# Fitting an antibody to a Piroplasmida protein surface

The surface covered by this binder combines strands bearing charged, polar and aromatic side chains with a largely hydrophobic helical patch and nearby loops. It belongs to a ribosomal protein/NADH dehydrogenase domain-containing protein from Piroplasmida.

Target sequence: MPNYKIFPKLPLLSYIEKVHIRYRPGAQNVETCRRLMLMLLNPQIHKKYPQLKYSYELLSYNERPEIHLTVSPNVPLRFYADLYTLEDIHRIIDSHQYKAHVSYTKTHSLEADDGTDD

Starting antibody Fv: VH: QVQLVESGGGVVRPGRSLRLSCAASGFTFSDYSMNWVRQAPGKGLEWVAYINFFSGSKYYRDSVKGRFTISRDDSKNTLYLQMNSLRTEDTAVYYCARGSGGGKFYRIGSPPLDVWGLGTTVTVSS VL: DIVMTQSPLSLSVTPGEPASISCRSSQSLQFLGILQLLDWYLQKPGHSPQLLIYLASNRYSGVPDRFSGSGSGTEYTLKISRVEAEDVGVYYCMQRLLRPYTFGQGTKLEIK

Modelled complex:
């Protein structure tokens, strides 16, 4: 049964264990991959998410762009990134992030709610 | 403490096979993409093969494609290179090299080769 | 394949003097408009290669600040502000934009 969401949406990279991005630079329909890669260039992202692991494969041939995410705990999701914006991906993973968040707050007490806005 | 140690090199005749191993220690092996790089006697460095830590995708230089197979066993912290149908042109010191792991924002593209093993020598001669 | 061409192929330098090694690629190594997927390695005599510079200009951990890298597109340079005896060996540039990843042919640095 889906829960009605009564909390602010978690940031896109919350509770993400792994990210893999696979695409040909300069190809059509790769903007979602490019946006995510540019986000990962921001040093504040890795400071905020020190557990986040990522890799990428730059292709020399035409193949559909892909984004692979693993949401904690070990929930793999694969997107053909030509079909999705980052906003679409965020909406799809929201329920998995929420489940991870609820699990985290049960194990880390009320101190975990001290005002961190992700 | 981060260490890569290759083994399995030797002297073989053309057409034979060898299997190289690379034992990793001092880091979480499963978080890193891995490479094989070779160096023929008196020559420069030549990239041979790559395996992605996330997808398991494998890539090879054209001259070894179909003959060499890169693989990994994360439970044993070991990288492998199966070399079949060896040729005299494959004679080289073979290095395993670690790609940088995830979490570093400056590693867009394939990770640089930040840790190298000591190398193992493969000689293919009649 | 992206061809990497180094110049010079050998270099003899008096200790304390600067050295400069260039690397040219057959196509641009620029990625996302802001990154240059070019690294520099040093192989000292009898040793495995070691990473010096990544992404054209970033020194790897433990590399002395007398080493610097610059360049973009198809032209790259490694500079050593004051060469020391420990800097002898062969320097390689490597591109990692497209597979197969390719090295330059190497530049041997010697002390006069």
């Amino acid at each position: 049964m889906p829960n009605y969401k009564i909390f602010p949406k978690l940031p896109l990279l919350s509770y993400i264990e792994k990210v893999h991005i696979r695409y040909r630079p300069g190809a059509q329909n790769v903007e979602t991959c490019r946006r995510l890669m540019l986000m990962l260039l921001n040093p504040q992202i890795h400071k905020k998410y020190p557990q986040l692991k990522y890799s990428y494969e730059l292709l020399s041939y035409n193949e559909r762009p892909e984004i692979h995410l693993t949401v904690s705990p070990n929930v793999p999701l694969r997107f053909y990134a030509d079909l999705y914006t980052l906003e679409d991906i965020h909406r799809i993973i929201d329920s998995h992030q929420y489940k991870a968040h609820v699990s985290y707050t049960k194990t880390h007490s009320l101190e975990a709610d001290d005002g961190t806005d992700d | 403490q981060v260490q890569l140690v290759e083994s399995g090199g030797g002297v073989v005749r053309p057409g034979r096979s060898l299997r190289l191993s690379c034992a990793a220690s001092g880091f979480t092996f499963s978080d890193y993409s891995m490479n094989w790089v070779r160096q023929a006697p008196g020559k420069g460095l030549e990239w041979v093969a790559y395996i992605n830590f996330f997808s398991g995708s494998k890539y090879y230089r054209d001259s070894v494609k179909g003959r060499f197979t890169i693989s990994r066993d994360d439970s044993k912290n070991t990288l492998y290179l199966q070399m079949n149908s060896l040729r005299t042109e494959d004679t080289a010191v073979y290095y395993c090299a670690r790609g940088s792991g995830g979490g570093k924002f400056y590693r867009i593209g394939s990770p640089p080769l930040d840790v190298w093993g000591l190398g193992t020598t493969v000689t293919v001669s009649s | 394949d992206i061809v990497m061409t180094q110049s010079p192929l050998s270099l003899s330098v008096t200790p304390g003097e600067p050295a400069s090694i260039s690397c040219r690629s057959s196509q641009s190594l620029q990625f996302l408009g802001i990154l240059q997927l070019l690294d520099w390695y040093l192989q000292k005599p009898g040793h495995s290669p070691q990473l010096l510079i990544y992404l054209a200009s970033n020194r790897y951990s433990g590399v002395p600040d007398r080493f610097s890298g610059s360049g973009s597109g198809t032209e790259y340079t490694l500079k050593i502000s004051r060469v020391e005896a420990e800097d002898v060996g062969v320097y390689y540039c490597m591109q990692r934009l497209l597979r197969p990843y390719t090295f330059g042919q190497g530049t041997k640095l010697e002390i006069k």

None of these binders has been made or assayed, so all structures and binding effects are predictions. HC and LC mark the binder's heavy and light chains, and residues without either prefix belong to the target. Numbering is sequential along each chain, not by an antibody scheme. Each mutant is compared with the parent sequence, the best design so far.

## The CDR loops around the helical patch and strands

Problem: What follows from HC F105W in CDR-H3 with LC L35V in CDR-L1?

Solution: The mutant scores level with the parent sequence, which stays. HC Phe105 rests against His46, whereas the larger tryptophan lies against Tyr54 and Ser55. Shortening LC Leu35 to valine loses its contact with Leu41, so gains and losses may cancel.

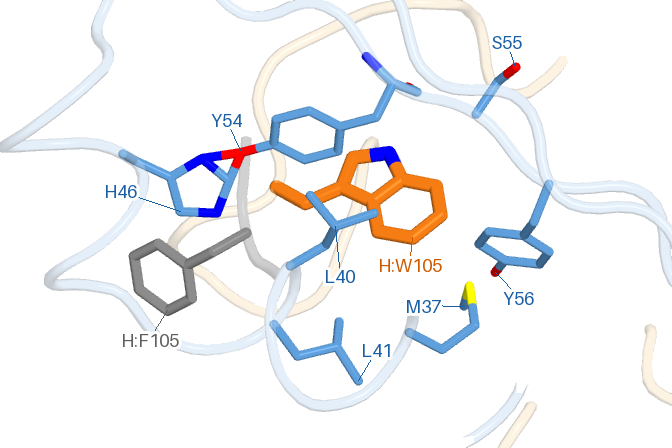
HC F105W is shown with target His46, Tyr54 and Ser55, with the old side chain gray, the new one orange and target residues blue. Dashes in these pictures mark polar contacts in a single prediction; only those that persist from model to model count as bonds in the text.

Problem: How do HC I108R and HC P111I, both in CDR-H3, fare?

Solution: The calculation has no clear preference, and neither is kept. HC Ile108 makes a hydrophobic contact with Leu41, while arginine only grazes Tyr54. HC position 111 has no stable contact either way. HC Ser110 gains packing and a hydrogen bond with Tyr56, perhaps compensating.

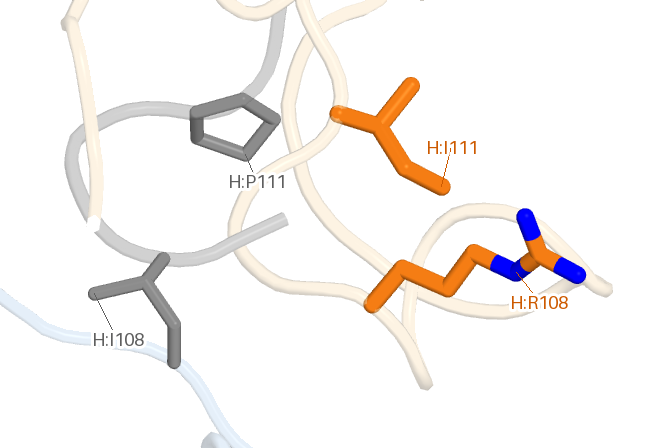
HC I108R and HC P111I are shown with the old binder laid onto the new pose and no target residue close enough to draw.

Problem: What happens with HC Y50L in CDR-H2 and LC F31Y in CDR-L1?

Solution: This mutant scores far below the parent sequence and is dropped. HC Tyr50 only brushes Tyr56, but LC Phe31 nestles among Tyr23, Pro25, Met37 and Leu58. An added hydroxyl may suit that nonpolar site poorly. However, the mutant cannot be placed reliably on the target, so its contacts are unknown and either mutation could be responsible.

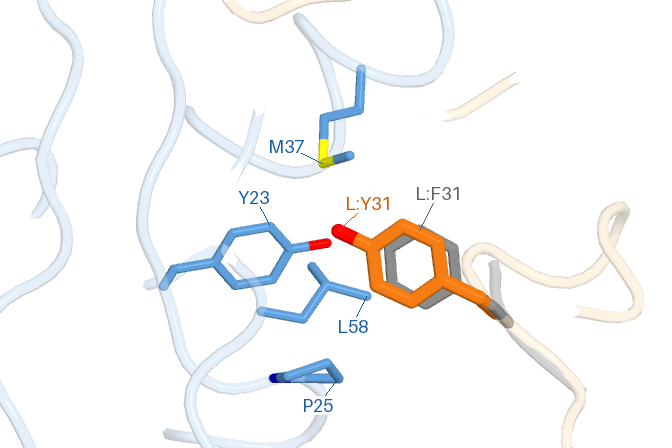
LC F31Y is laid onto the earlier pose among target Tyr23, Pro25, Met37 and Leu58.

Problem: What comes of HC S57N in CDR-H2 with HC S110N in CDR-H3?

Solution: The pair is favored by the calculation and carried forward. HC Asn57 keeps the serine's hydrogen bond to Glu57 and also packs against that residue. HC Asn110 reaches Tyr56, where serine had no lasting contact, and LC Phe31 meets Tyr56 too. Slightly longer polar side chains seem to fit, though their contributions cannot be separated.

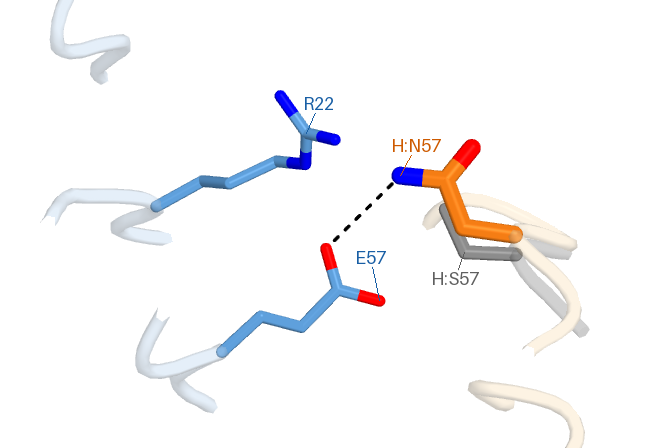
HC S57N is shown beside target Arg22 and Glu57.

## The heavy chain near target His46, Lys18 and Lys53

Problem: How does the design respond to HC K104G and HC F105G in CDR-H3?

Solution: It scores above the parent sequence, and both glycines stay. HC Lys104 has no stable contact, and HC Phe105 by now only skims His46. Afterward, HC Gly104 skims His46 and HC Gly105 holds nothing. These contacts do not explain the gain, though greater backbone freedom might.

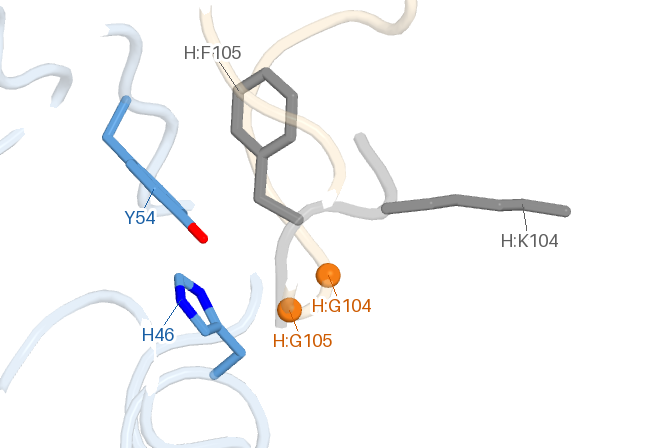
HC K104G and HC F105G appear near target His46 and Tyr54, with the old binder laid onto the new pose.

Problem: What is the effect of HC F54D in CDR-H2 with LC I34Y in CDR-L1?

Solution: The calculation disfavors the pair, so it is discarded. HC Phe54 covers Lys18, Val19, His20 and His68, whereas aspartate keeps only Lys18, forming a salt bridge. Neighboring CDR-H2 contacts also disappear, although LC Arg99 gains a salt bridge to Glu57. LC position 34 grazes Leu38 and Leu41 either way. The new charge pairs probably fail to repay the lost packing.

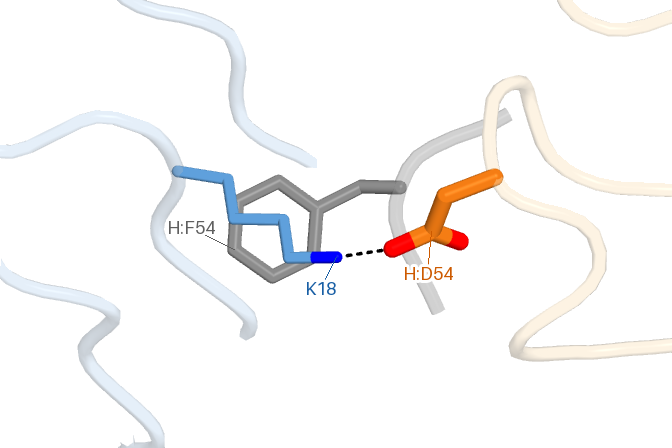
HC F54D appears beside target Lys18, with the old binder laid onto the new pose.

Problem: What does HC G103R in CDR-H3 do alone?

Solution: It scores below the parent sequence, and glycine stays. HC Gly103 lightly touches Leu52 and Lys53. Arginine hydrogen-bonds to Gln51 but lies against Lys53, bringing positive charges together. Repulsion is a plausible cause, as is lost flexibility.

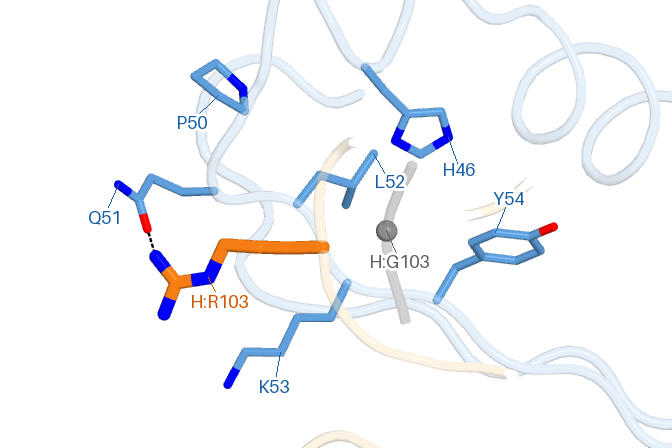
HC G103R is shown with target Gln51, Leu52 and Lys53.

Problem: How does HC F53W in CDR-H2 compare?

Solution: Tryptophan is favored by the calculation and joins the parent sequence. Phenylalanine rests on Ser55, while the larger ring also reaches Lys18 and Lys53. Aromatic faces suit lysine's hydrocarbon stem and positive tip, which likely outweighs HC Phe54 losing its contact with Val19.

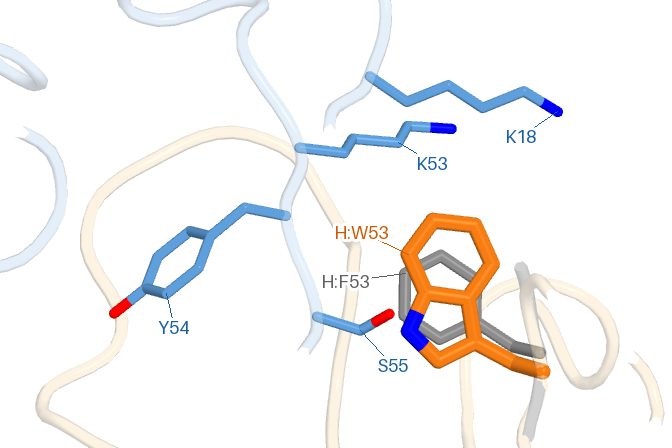
HC F53W is shown with target Lys18, Lys53 and Ser55.

Problem: Where do HC G102W and HC G104I in CDR-H3 leave the design?

Solution: It scores below the parent sequence, so both glycines remain. They only brush the target, whereas HC Trp102 presses against Lys18, Lys53, Tyr54 and Ser55, and HC Ile104 against Gln51 and Lys53. Meanwhile, HC Asp31 loses its salt bridge to Lys53, and HC Trp53 and HC Phe54 both lose Lys18. The added bulk appears to compete for surface already in use.

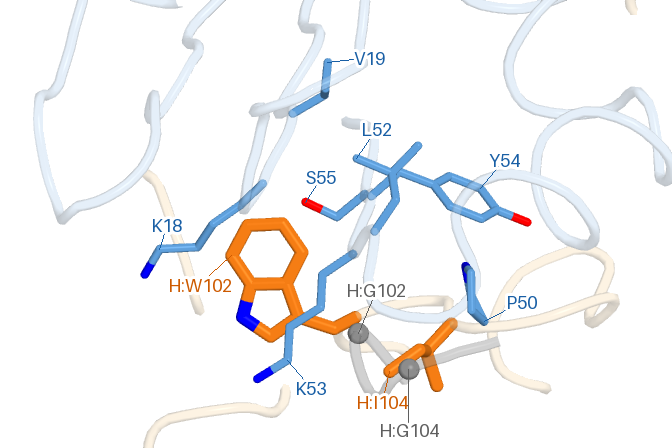
HC G102W and HC G104I are shown with target Lys18, Lys53, Tyr54 and Ser55.

## CDR-H3 and CDR-L3

Problem: What results from HC P111I in CDR-H3 with LC L97F in CDR-L3?

Solution: The mutant scores above the parent sequence and replaces it. LC Leu97 hardly reaches Leu58, while phenylalanine sits against both Pro25 and Leu58. HC Phe54 regains Val19, and LC Phe31 adds Leu41. HC position 111 still lacks a stable contact, so the new nonpolar packing is the likelier cause, though no mutant isolates it.

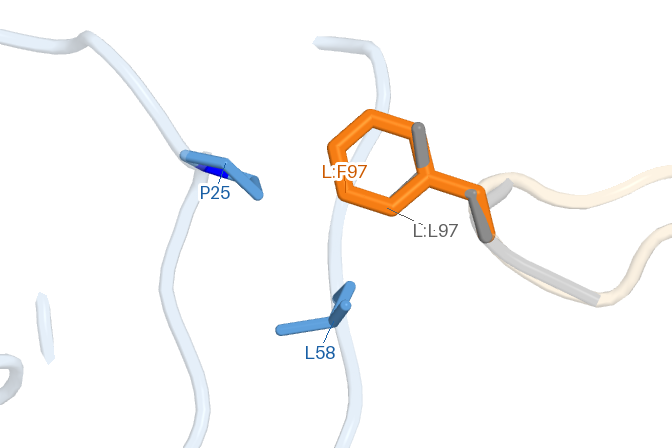
LC L97F is shown beside target Pro25 and Leu58.

## CDR-H2 near target His20 and His68

Problem: How do HC F54I in CDR-H2 and HC Y106G in CDR-H3 perform?

Solution: They score about even with the parent sequence and are not adopted. Isoleucine keeps Lys18 and His20 but trades Val19 and His68 for Tyr54 and Ser55. HC Gly106 gives up the tyrosine's packing with Leu41, Pro43 and His46, along with a backbone hydrogen bond to Tyr54. Neighbors may compensate: HC Ile108 meets Leu41 and His46, and HC Gly105 hydrogen-bonds to the Pro50 backbone.

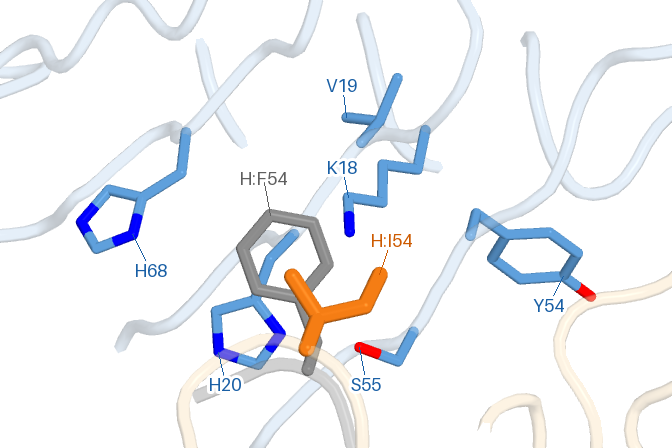
HC F54I is shown with target Lys18, Val19, His20 and His68.

Problem: What does HC S55I in CDR-H2 bring?

Solution: The calculation is essentially indifferent, and serine stays. HC Ser55 touches His20 and hydrogen-bonds to Glu57. Isoleucine has no hydroxyl for that bond but contacts both His20 and His68. With contacts also shifting elsewhere, the exchange seems roughly even.

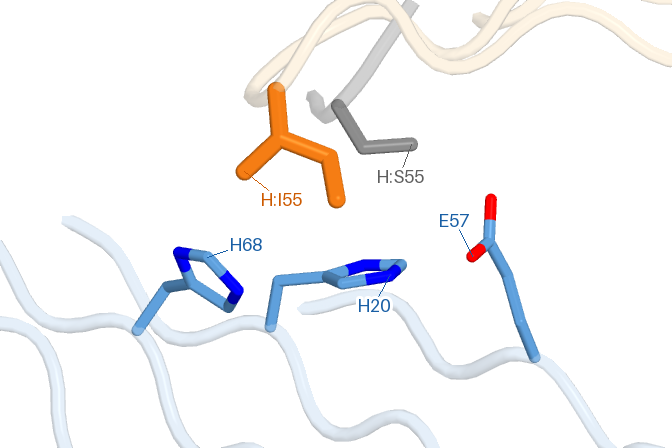
HC S55I is shown with target His20, Glu57 and His68.

Problem: What about HC S55T in CDR-H2 with HC N110G in CDR-H3?

Solution: The pair is neither favored nor disfavored, so the parent sequence stands. Threonine keeps His20 and adds His68 but loses the bond to Glu57. In the parent sequence HC Asn110 hydrogen-bonds to Tyr54 and Tyr56, and glycine holds neither. A new backbone hydrogen bond from HC Gly109 to Tyr56 may offset part of that loss.

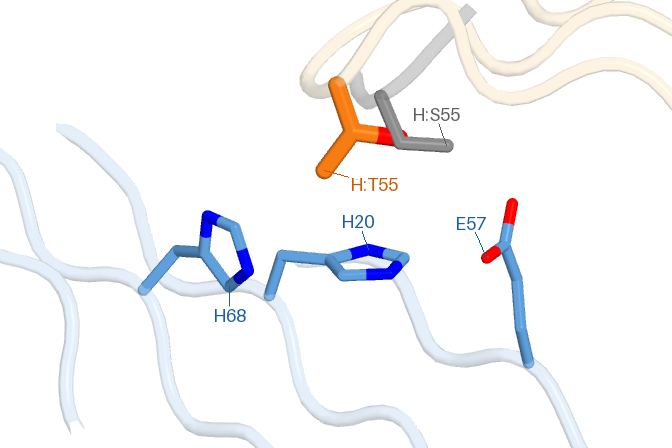
HC S55T is shown with target His20, Glu57 and His68.

Problem: How does HC F54Y in CDR-H2 score?

Solution: It roughly ties with the parent sequence, and phenylalanine is retained. Tyrosine loses Val19 but still covers Lys18, His20 and His68, suggesting that this partly polar patch tolerates a hydroxyl without rewarding it.

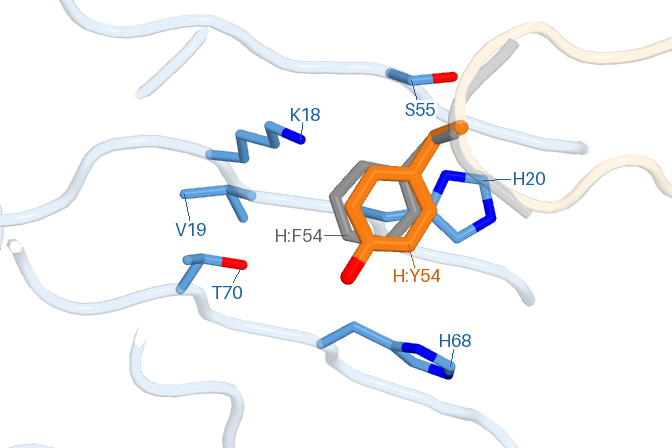
HC F54Y is shown with target Lys18, Val19, His20 and His68.

## The whole interface

The best design scores far above the start, and its interface is predicted with confidence. It carries HC F53W, HC S57N, HC K104G, HC F105G, HC S110N, HC P111I and LC L97F.

Final sequence: VH: QVQLVESGGGVVRPGRSLRLSCAASGFTFSDYSMNWVRQAPGKGLEWVAYINWFSGNKYYRDSVKGRFTISRDDSKNTLYLQMNSLRTEDTAVYYCARGSGGGGGYRIGNIPLDVWGLGTTVTVSS VL: DIVMTQSPLSLSVTPGEPASISCRSSQSLQFLGILQLLDWYLQKPGHSPQLLIYLASNRYSGVPDRFSGSGSGTEYTLKISRVEAEDVGVYYCMQRFLRPYTFGQGTKLEIK

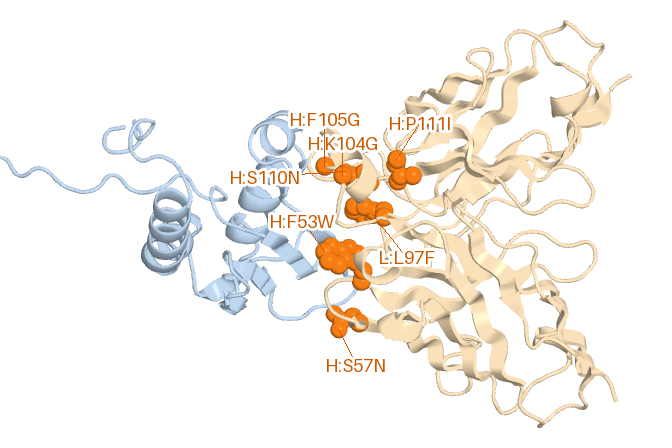
The final complex shows the target in pale blue and the binder in pale orange, with side chains that differ from the start as orange spheres.

On the strands, the predictions favor a broad aromatic ring at HC position 53, against Lys18 and Lys53, and an aromatic or bulky nonpolar residue at HC position 54, over Lys18 and His20. Polar contacts surround these: HC Asp31 pairs with Lys53, HC Asn57 and HC Tyr59 hydrogen-bond to Glu57, and HC Asn110 bonds to Tyr54 and Tyr56. HC positions 55, 106 and 110 tolerate change in mutants where other contacts rearrange.

Across Met37, Leu38, Leu41, Pro25 and Leu58, the favored design presents hydrophobic side chains, notably LC Phe31, LC Leu32 and LC Phe97. The predictions also prefer glycines at HC positions 102 to 105, and argue against positive charge beside Lys53 or bulk that displaces existing contacts. Aspartate at HC position 54 and the combination of HC Y50L with LC F31Y also look best avoided, although that evidence comes only from paired mutations.